The target is a PqqD family protein from Sphingomonas, possibly a single domain of it: MSADNPTFVRARDLLEAELGDELVALDARDGLCFGFNDVATAIWRQLATPTALSDLVDHLVADYDVTPTQCREDVSAALEIMAEHRLIRTI

The starting antibody Fv, with its heavy chain (HC) and light chain (LC) each numbered sequentially, is: VH: EVQLQQSGPELVKPGASVKISCKASGYTGIAFDINWMKQSPEKSLEWIGEIVFFIYAPTDNQKFKAKATLTVDKSSSTAYMQLKSLTSEDSAVYYCARTKYGYWGQGTSVTVSS VL: DIVLTQSPASLAVSLGQRATISCRASESLNYEGEIKFQWYQQKPGQPPKVLIYAASNLASGVPARFSGSGSGTDFSLNIHPVEEDDIAMYFCQQSSYSPSTFGGGTKLEIK

Modelled complex:
């Protein structure tokens, strides 16, 4: 049941530098660098605290011209990719 | 529904470069990933790397680091792969795909000949 | 890099019978409780088409006569009953670990 609305947390502690609406970030522990576009930056900022999928979707749909269904699909896809790179994890 | 349209076949000389495009149409939304594959004439498949619109992460195949450069143009929903310093061993069909969604482009044949 | 060894390289099966294709990984593909392992069908002049994802899940629009199984290092694609439309190359792929890698392929023919 919680799999329908999972809660996500950050899984890396990054050194961040802002470039406009985007981020460049470094994990000092393994030396991996990441670039976040405006969408990924918005998701990353929301995940400064544990955040449920529905809350992420609600926040982002207000900023983008997409349907709630399309936004949920896109956010879910983005979170899966972020999880593959160990940027986030589910709790 | 997402569809991937690749640029047409390339016939080039050794030492040249080519840039293959992969244009997404349909629902491209706010998250987008493109994987690139090489299929040799012997039909073996190799993963070259992944490029995403929203993060830039160190996920490229080290074997292709010197050969291939992956880029995106967010405004046109188009991914690009540039292959440089071409040799006959680079002759292959190159595919773009969103593997998680099972969508593959039609392939781009690259032939390197004298 | 994880090596995927497909067998057999070529397989001839009578219509209506069962075809089984094996794929063995050089290391376990279980990563954090997940397996990212796919089977593809490729007909001449066409891109690969996903049949199975996550080792055993049937992709949308794929007939139920295709099935996938396995975990760890040993994976199988099963086709039963084999139909003429199944003449193709078949590939396995792992994406649990970078770089993603493919098996060498299996050519299925009808005898």
């Amino acid at each position: 049941m919680s799999a329908d609305n999972p809660t996500f947390v950050r899984a890396r502690d990054l050194l961040e530098a802002e470039l406009g609406d985007e981020l460049v970030a470094l994990d000092a522990r393994d030396g991996l660098c990441f670039g976040f576009n405006d969408v990924a930056t918005a998701i990353w900022r929301q995940l400064a605290t544990p955040t449920a999928l529905s809350d992420l979707v609600d926040h982002l749909v207000a900023d983008y011209d997409v349907t709630p269904t399309q936004c949920r699909e896109d956010v879910s896809a983005a979170l899966e990719i972020m999880a593959e790179h160990r940027l986030i994890r589910t709790i | 529904e997402v569809q991937l349209q690749q640029s047409g076949p390339e016939l080039v000389k050794p030492g040249a470069s080519v840039k293959i495009s992969c244009k997404a149409s349909g629902y491209t939304g706010i998250a987008f990933d493109i994987n690139w594959m090489k299929q040799s004439p012997e039909k073996s498949l190799e993963w070259i790397g992944e490029i995403v619109f929203f993060i830039y992460a160190p996920t490229d195949n080290q074997k292709f680091k010197a050969k291939a450069t992956l880029t995106v143009d967010k405004s046109s929903s188009t991914a690009y792969m540039q292959l440089k310093s071409l040799t006959s061993e680079d002759s292959a069909v190159y595919y773009c795909a969103r593997t998680k969604y099972g969508y593959w482009g039609q392939g781009t044949s690259v032939t390197v000949s004298s | 890099d994880i090596v995927l060894t497909q067998s057999p390289a070529s397989l001839a099966v009578s219509l209506g019978q069962r075809a089984t294709i094996s794929c063995r990984a050089s290391e376990s593909l279980n990563y954090e409780g997940e397996i990212k392992f796919q089977w593809y069908q490729q007909k001449p002049g066409q891109p690969p088409k996903v049949l199975i994802y996550a080792a055993s899940n049937l992709a949308s629009g794929v007939p139920a006569r295709f099935s996938g199984s396995g975990s760890g290092t040993d994976f199988s694609l099963n086709i039963h009953p084999v139909e003429e439309d199944d003449i193709a190359m078949y590939f396995c792929q792992q994406s649990s670990y970078s770089p993603s890698t493919f098996g060498g392929g299996t050519k299925l023919e009808i005898k």

All structures and changes in binding described here come from computation, and none has been measured.

What happens when the starting antibody receives HC G29->L/D33->L/F54->M/Y56->F, spread over CDR-H1 and CDR-H2?

Prediction: The variant is expected to be a weaker binder. Neither it nor the starting antibody settles into a reliable position on the target, so contacts cannot explain the difference. The starting design remains the parent sequence, the best so far and the basis for the next trial.

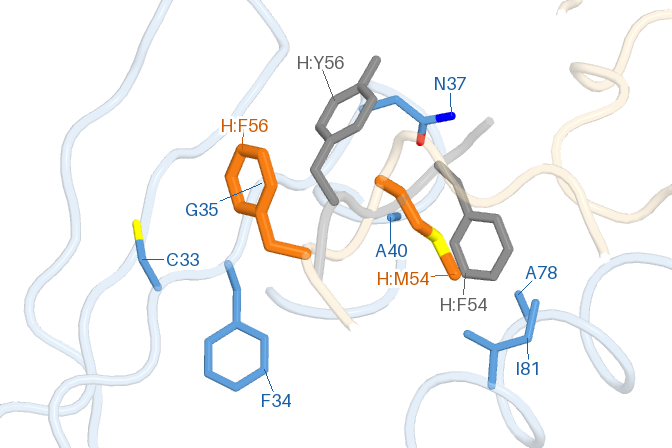
HC F54->M and Y56->F are shown near target F34, G35, N37 and I81, with old side chains gray, new ones orange and target residues blue. Dashes in these pictures mark polar contacts in a single prediction; a bond that most other predictions lack is treated as absent in the text.

How does HC F32->L/V52->A/Y56->N, together with LC G33->A, compare?

Prediction: This combination is predicted to be advantageous and becomes the parent sequence. A defined binding mode appears, with HC A52 lightly touching target I81 and H85, and HC N56 grazing G35 on a target strand. HC L32 and LC A33 make no consistent contact. Smaller HC side chains may let the loops approach the target, but no single substitution can be credited.

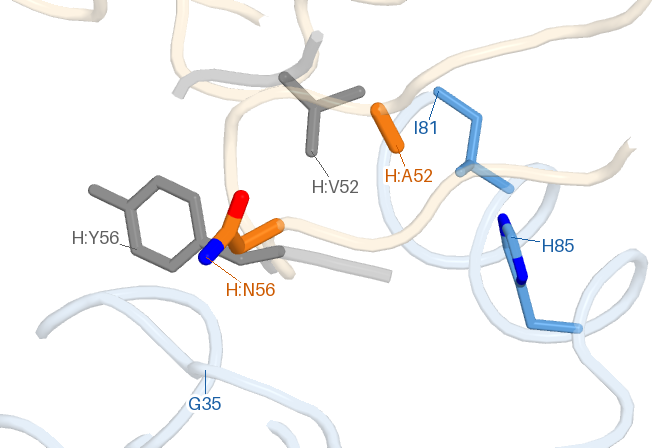
HC Y56->N and V52->A are shown with target G35, I81 and H85.

What does HC G29->H/A31->N/D33->L/E50->R do to this parent sequence?

Prediction: Predicted binding is weaker, and the trial is discarded. In the parent sequence, HC A31 rests against target A77 and A78, and HC D33 against I81, all on one helix. HC G29 brushes target D74, while HC E50 sits near the similarly charged E84. Arginine might seem a remedy for that repulsion, yet the variant loses its defined placement. Enlarging all four side chains may crowd the helix.

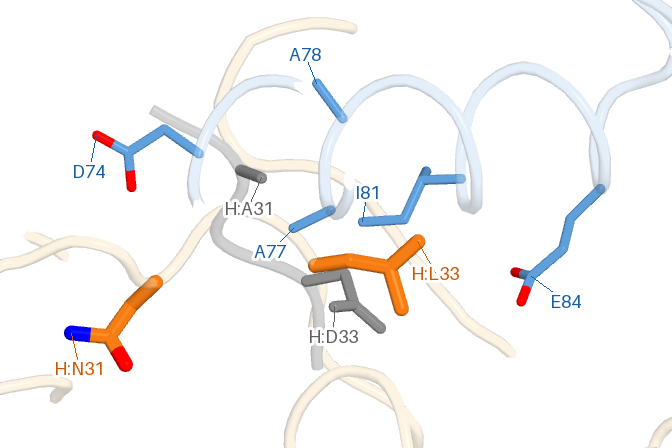
HC A31->N and D33->L, overlaid on the earlier design's pose, are shown with target D74, A77, A78, I81 and E84.

What about HC D33->A alone, in CDR-H1?

Prediction: The variant is expected to be a much stronger binder and is carried forward. Alanine only skims target I81, where aspartate pressed against it, and HC I30 gains packing against target V75. The likely benefit is removing a carboxylate from beside a hydrophobic residue on an acidic helix. Small size may also matter, although leucine here appears only in combinations, which cannot settle the point.

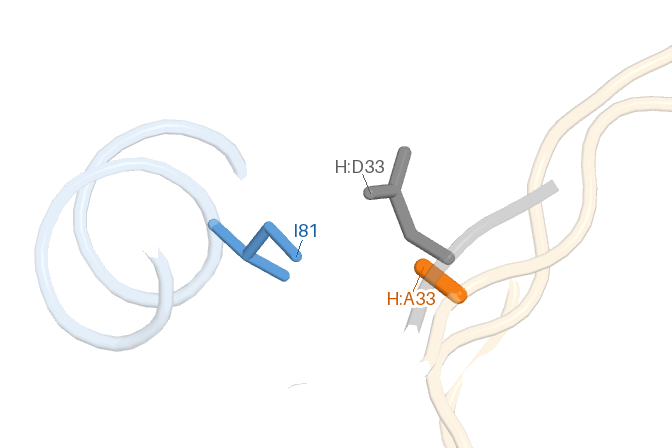
HC D33->A is shown beside target I81.

How does CDR-H2 respond to HC E50->M/I55->T/N56->Y/T59->I?

Prediction: The set is predicted to be severely damaging, and no reliable complex is modelled. In the parent sequence, HC I55 and N56 form backbone hydrogen bonds with target G35, and HC I55 nestles against target F36, H85 and L87. HC T59 hydrogen-bonds to target H85. Threonine at 55 offers less hydrophobic surface and isoleucine at 59 has no hydroxyl, losses that may outweigh any relief from removing the HC E50 charge.

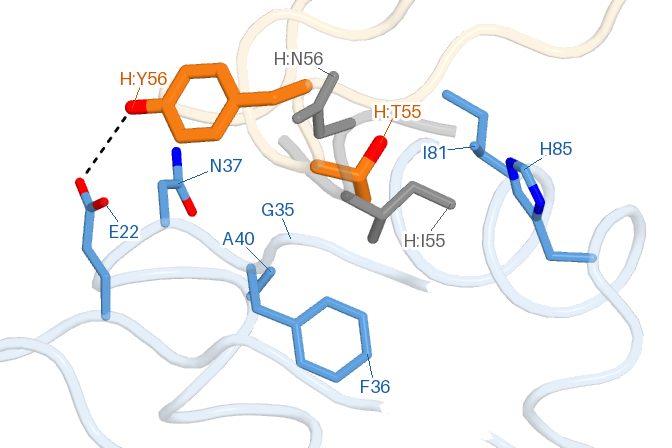
HC I55->T and N56->Y are shown with target residues including G35, F36, I81 and H85.

What follows from HC G29->L/I30->L/N56->H/T59->I?

Prediction: This is a far poorer predicted binder, though much of the interface survives. HC L30 keeps the contacts with target V39, D74 and V75, HC H56 keeps the backbone bond to target G35, and HC F54 gains contact with target A40. HC L29 loses the light touch on target D74, and HC I59 packs against target H85 without hydrogen-bonding to it. That missing bond is a plausible cost, but the contacts do not fully explain so large a drop.

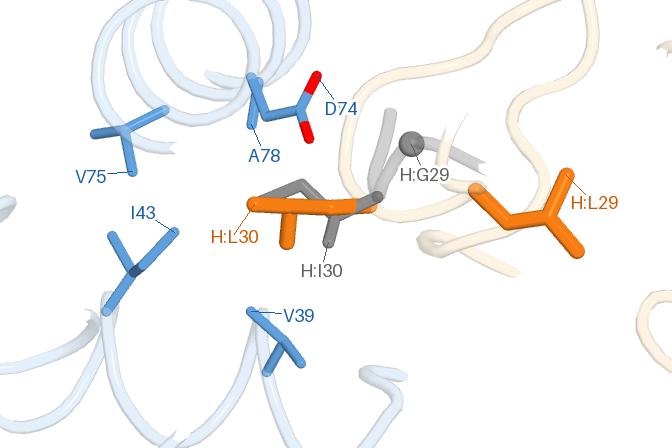
HC I30->L and G29->L are shown with target V39, I43, D74, V75 and A78.

Where does HC A52->V/I55->L/N56->D with LC K36->Y lead?

Prediction: The combination is predicted to be deleterious, so the parent sequence stays. HC V52 packs more fully against target I81, and HC A57 and P58 gain contacts. HC D56 retains its backbone bond to target G35, but HC L55 does not. LC Y36 lies against target E84, giving up the lysine's salt bridge to E80. Also lost are HC I30 packing on target V75, the HC T59 bond to target H85, and the salt bridge from framework HC K74 to target E22. The added packing apparently fails to repay these mostly polar losses.

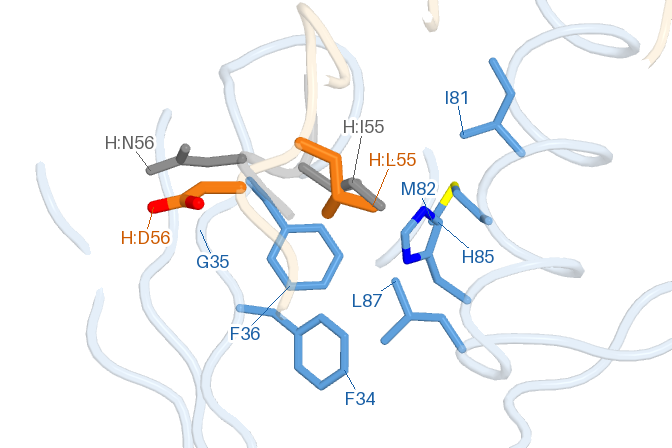
HC I55->L and N56->D are shown with target residues including G35, F36, H85 and L87.

What is the effect of HC G29->H/I30->H/A57->N/P58->S?

Prediction: Predicted binding is much weaker, and the antibody no longer docks in a defined way. HC I30 in the parent sequence packs against target V39 and V75, and HC A57 against target F34, so polar replacements plausibly suit these surfaces poorly. Replacing HC G29 and P58, which make only glancing contact, could also alter the loop shapes.

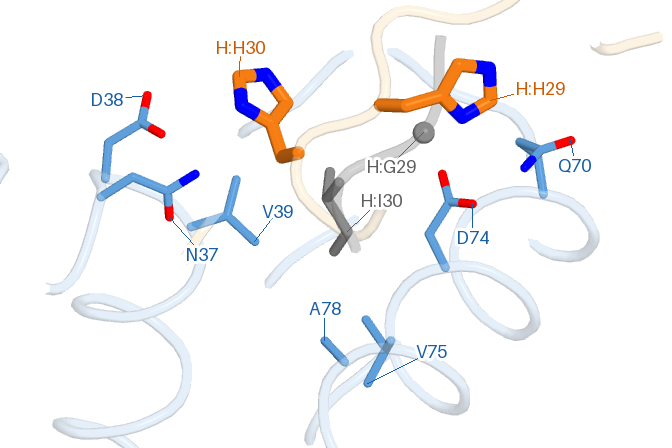
HC I30->H and G29->H are shown with target residues including V39, D74, V75 and A78.

What does HC K100->G do in CDR-H3?

Prediction: The substitution is predicted to be neutral and is not adopted. The lysine only grazes target E80, and glycine makes no lasting contact. This side chain seems to contribute little in the current parent sequence.

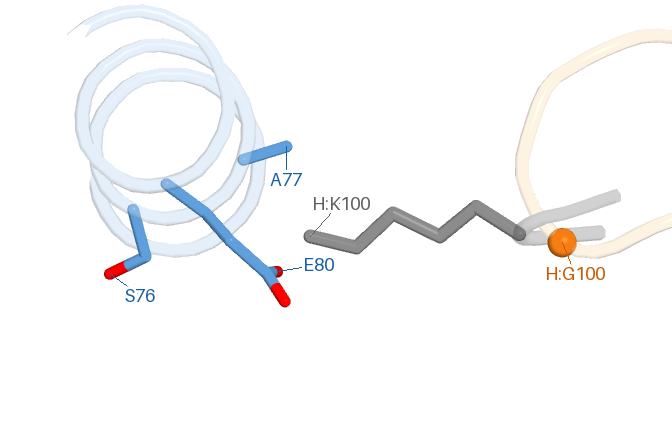
HC K100->G is shown with target S76, A77 and E80.

And HC I30->S, on its own?

Prediction: The variant is expected to be a much weaker binder. Isoleucine packs against target V39, D74 and V75, whereas serine merely brushes N37, V39 and D74. HC A31 also loses its packing against target A77 and A78, and HC N56 its packing against target G35. A substantial hydrophobic side chain at 30 therefore appears to steady contacts beyond its own.

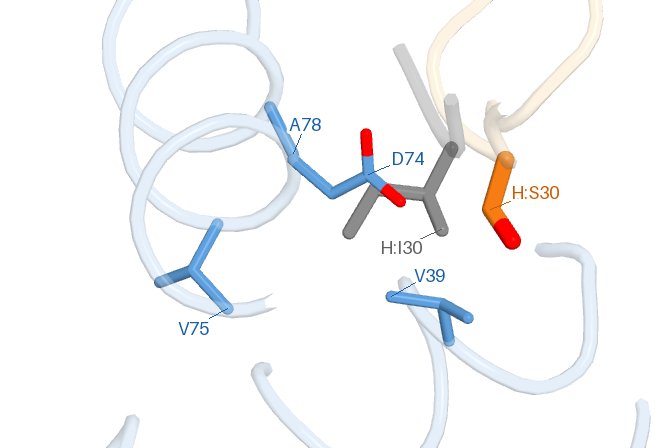
HC I30->S is shown with target V39, D74, V75 and A78.

How does HC G29->K/F54->G/I55->H/N56->L fare?

Prediction: It is a much poorer predicted binder, with no dependable placement on the target. In the parent sequence, HC F54 makes a backbone hydrogen bond with target N37 and lays its ring against A78, I81 and M82. Glycine removes that ring, while histidine brings polarity to the hydrophobic site of HC I55. Either could be costly, though the trial cannot separate them from the changes at 29 and 56.

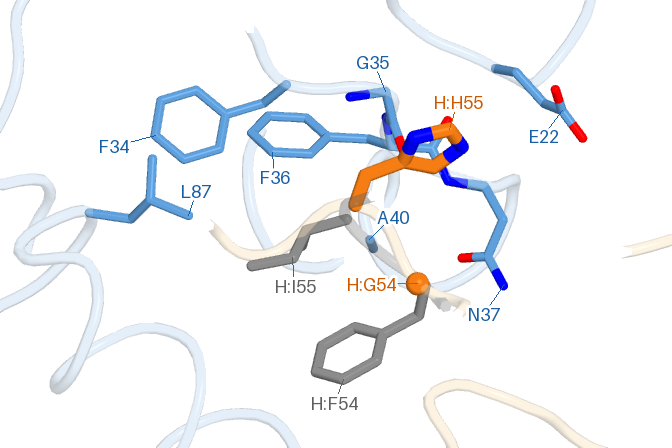
HC I55->H and F54->G, overlaid on the earlier design's pose, are shown with target residues including G35, F36, N37 and L87.

What comes of HC F53->H/N56->E/P58->K/K100->L?

Prediction: These substitutions are predicted to be strongly deleterious, and the binding mode again becomes uncertain. HC F53, P58 and K100 touch the target only lightly in the parent sequence, so their contacts explain little. Changing HC N56 and both nearby residues may disturb the CDR-H2 shape that pairs with target G35.

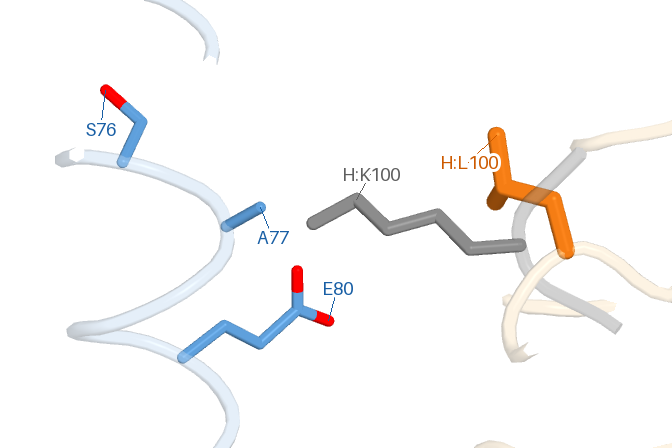
HC K100->L, overlaid on the earlier design's pose, is shown with target S76, A77 and E80.

What if the only substitution is HC I55->F?

Prediction: Predicted binding is far weaker, and no trustworthy complex remains. Isoleucine fits against target F36, H85 and L87 while its backbone pairs with G35. Phenylalanine is also hydrophobic, so the likely problem is shape: a large, rigid ring may not fit while the backbones stay close enough to bond.

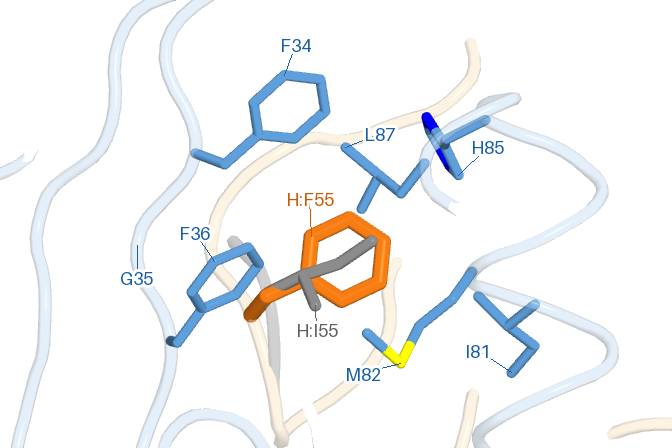
HC I55->F is shown with target residues including G35, F36, H85 and L87.

What results from HC A31->L/I55->L/G102->D with LC Y97->F?

Prediction: The set is predicted to be beneficial and becomes the parent sequence. HC L31 packs against target V39, V75 and A78, where alanine reached A77 and A78. HC L55 keeps the isoleucine's contacts, including the backbone bond, and adds target M82. HC D102 and LC F97 make no consistent target contact.

Elsewhere, HC K100 gains a salt bridge to target E73, HC E50 meets target I81, and HC F54 trades target M82 for A40. HC I30 gives up target V75, and HC N56 its backbone bond to target G35. Fuller hydrophobic packing is a reasonable explanation, but neither leucine is tested alone, and HC I55->L also occurs in an earlier losing combination.

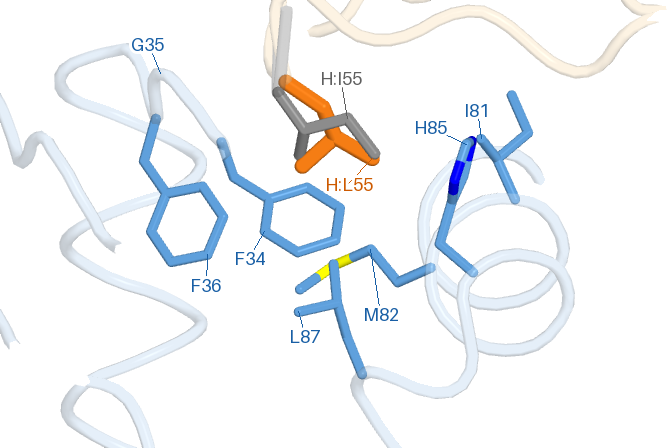
HC I55->L is shown with target residues including F36, M82, H85 and L87.

How does this parent sequence respond to HC E50->D/F53->Y/F54->L/K100->Y?

Prediction: The variant is expected to be a far weaker binder and has no well-defined position on the target. Leucine at HC 54 may not replace the ring's packing against target A40, A78 and I81. Aspartate at HC 50 keeps the negative charge with less reach toward target I81, and tyrosine at HC 100 cannot form the salt bridge. The light contact of HC F53 with target G35 offers little clue.

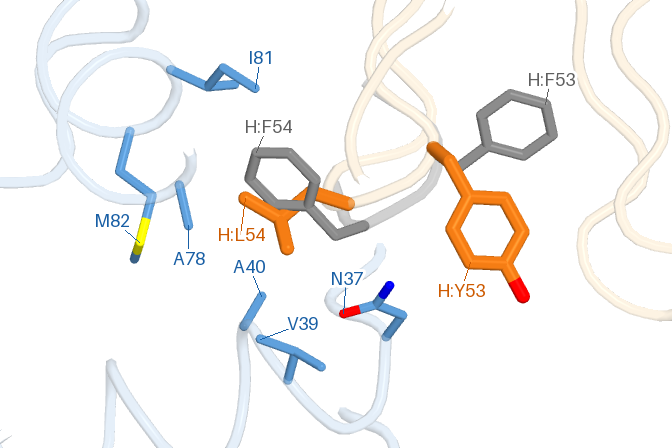
HC F54->L and F53->Y are shown with target residues including N37, A40, A78 and I81.

What does HC K100->Y do by itself?

Prediction: It is predicted to be tolerated, with essentially no change, and the parent sequence is kept. In place of the salt bridge, tyrosine hydrogen-bonds to target D74 and the backbone of E73, and packs against A77. HC L31 loses its packing, while HC L32 picks up target A77 and A78 and HC F54 regains target M82. These exchanges seem to balance, suggesting that the previous trial's drop involves its other substitutions.

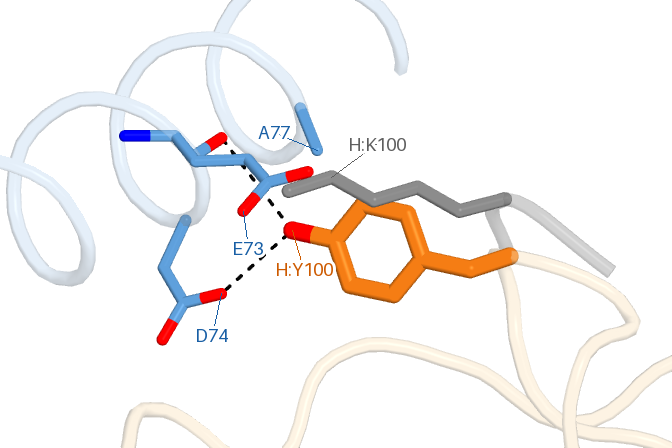
HC K100->Y is shown with target E73, D74 and A77.

The best design overall carries HC A31->L/F32->L/D33->A/V52->A/I55->L/Y56->N/G102->D and LC G33->A/Y97->F. It has a confidently modelled interface and is expected to be a much stronger binder than the starting antibody.

Its sequence is: VH: EVQLQQSGPELVKPGASVKISCKASGYTGILLAINWMKQSPEKSLEWIGEIAFFLNAPTDNQKFKAKATLTVDKSSSTAYMQLKSLTSEDSAVYYCARTKYDYWGQGTSVTVSS VL: DIVLTQSPASLAVSLGQRATISCRASESLNYEAEIKFQWYQQKPGQPPKVLIYAASNLASGVPARFSGSGSGTDFSLNIHPVEEDDIAMYFCQQSSFSPSTFGGGTKLEIK

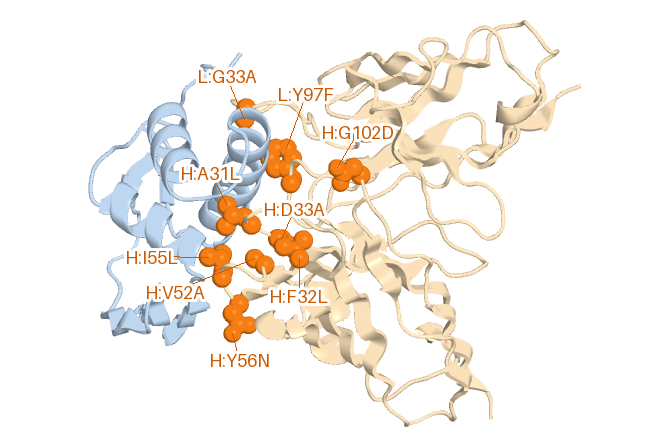
The whole final complex is shown with the target pale blue, the binder pale orange and side chains that differ from the start as orange spheres.

For this target, the predictions favor hydrophobic side chains from CDR-H1 and CDR-H2, supported by backbone pairing with target G35 and N37. Aliphatic residues at HC 30 and 31 cover target V39, V75 and A78. Phenylalanine at HC 54 lies against target A40, A78 and I81, and leucine or isoleucine at HC 55 fits target F36, H85 and L87. Beside target I81, small, uncharged alanine is favored at HC 33.

Around this core, the favored design has HC A57 against target F34, a hydrogen bond from HC T59 to target H85, and salt bridges from HC K74 and LC K36 to target E22 and E80, although none is tested in isolation. HC 100 is permissive. The clearest things to avoid are serine at HC 30, aspartate at HC 33 and phenylalanine at HC 55. Combinations that replace HC G29, F54 or T59 also consistently give weaker predicted binding.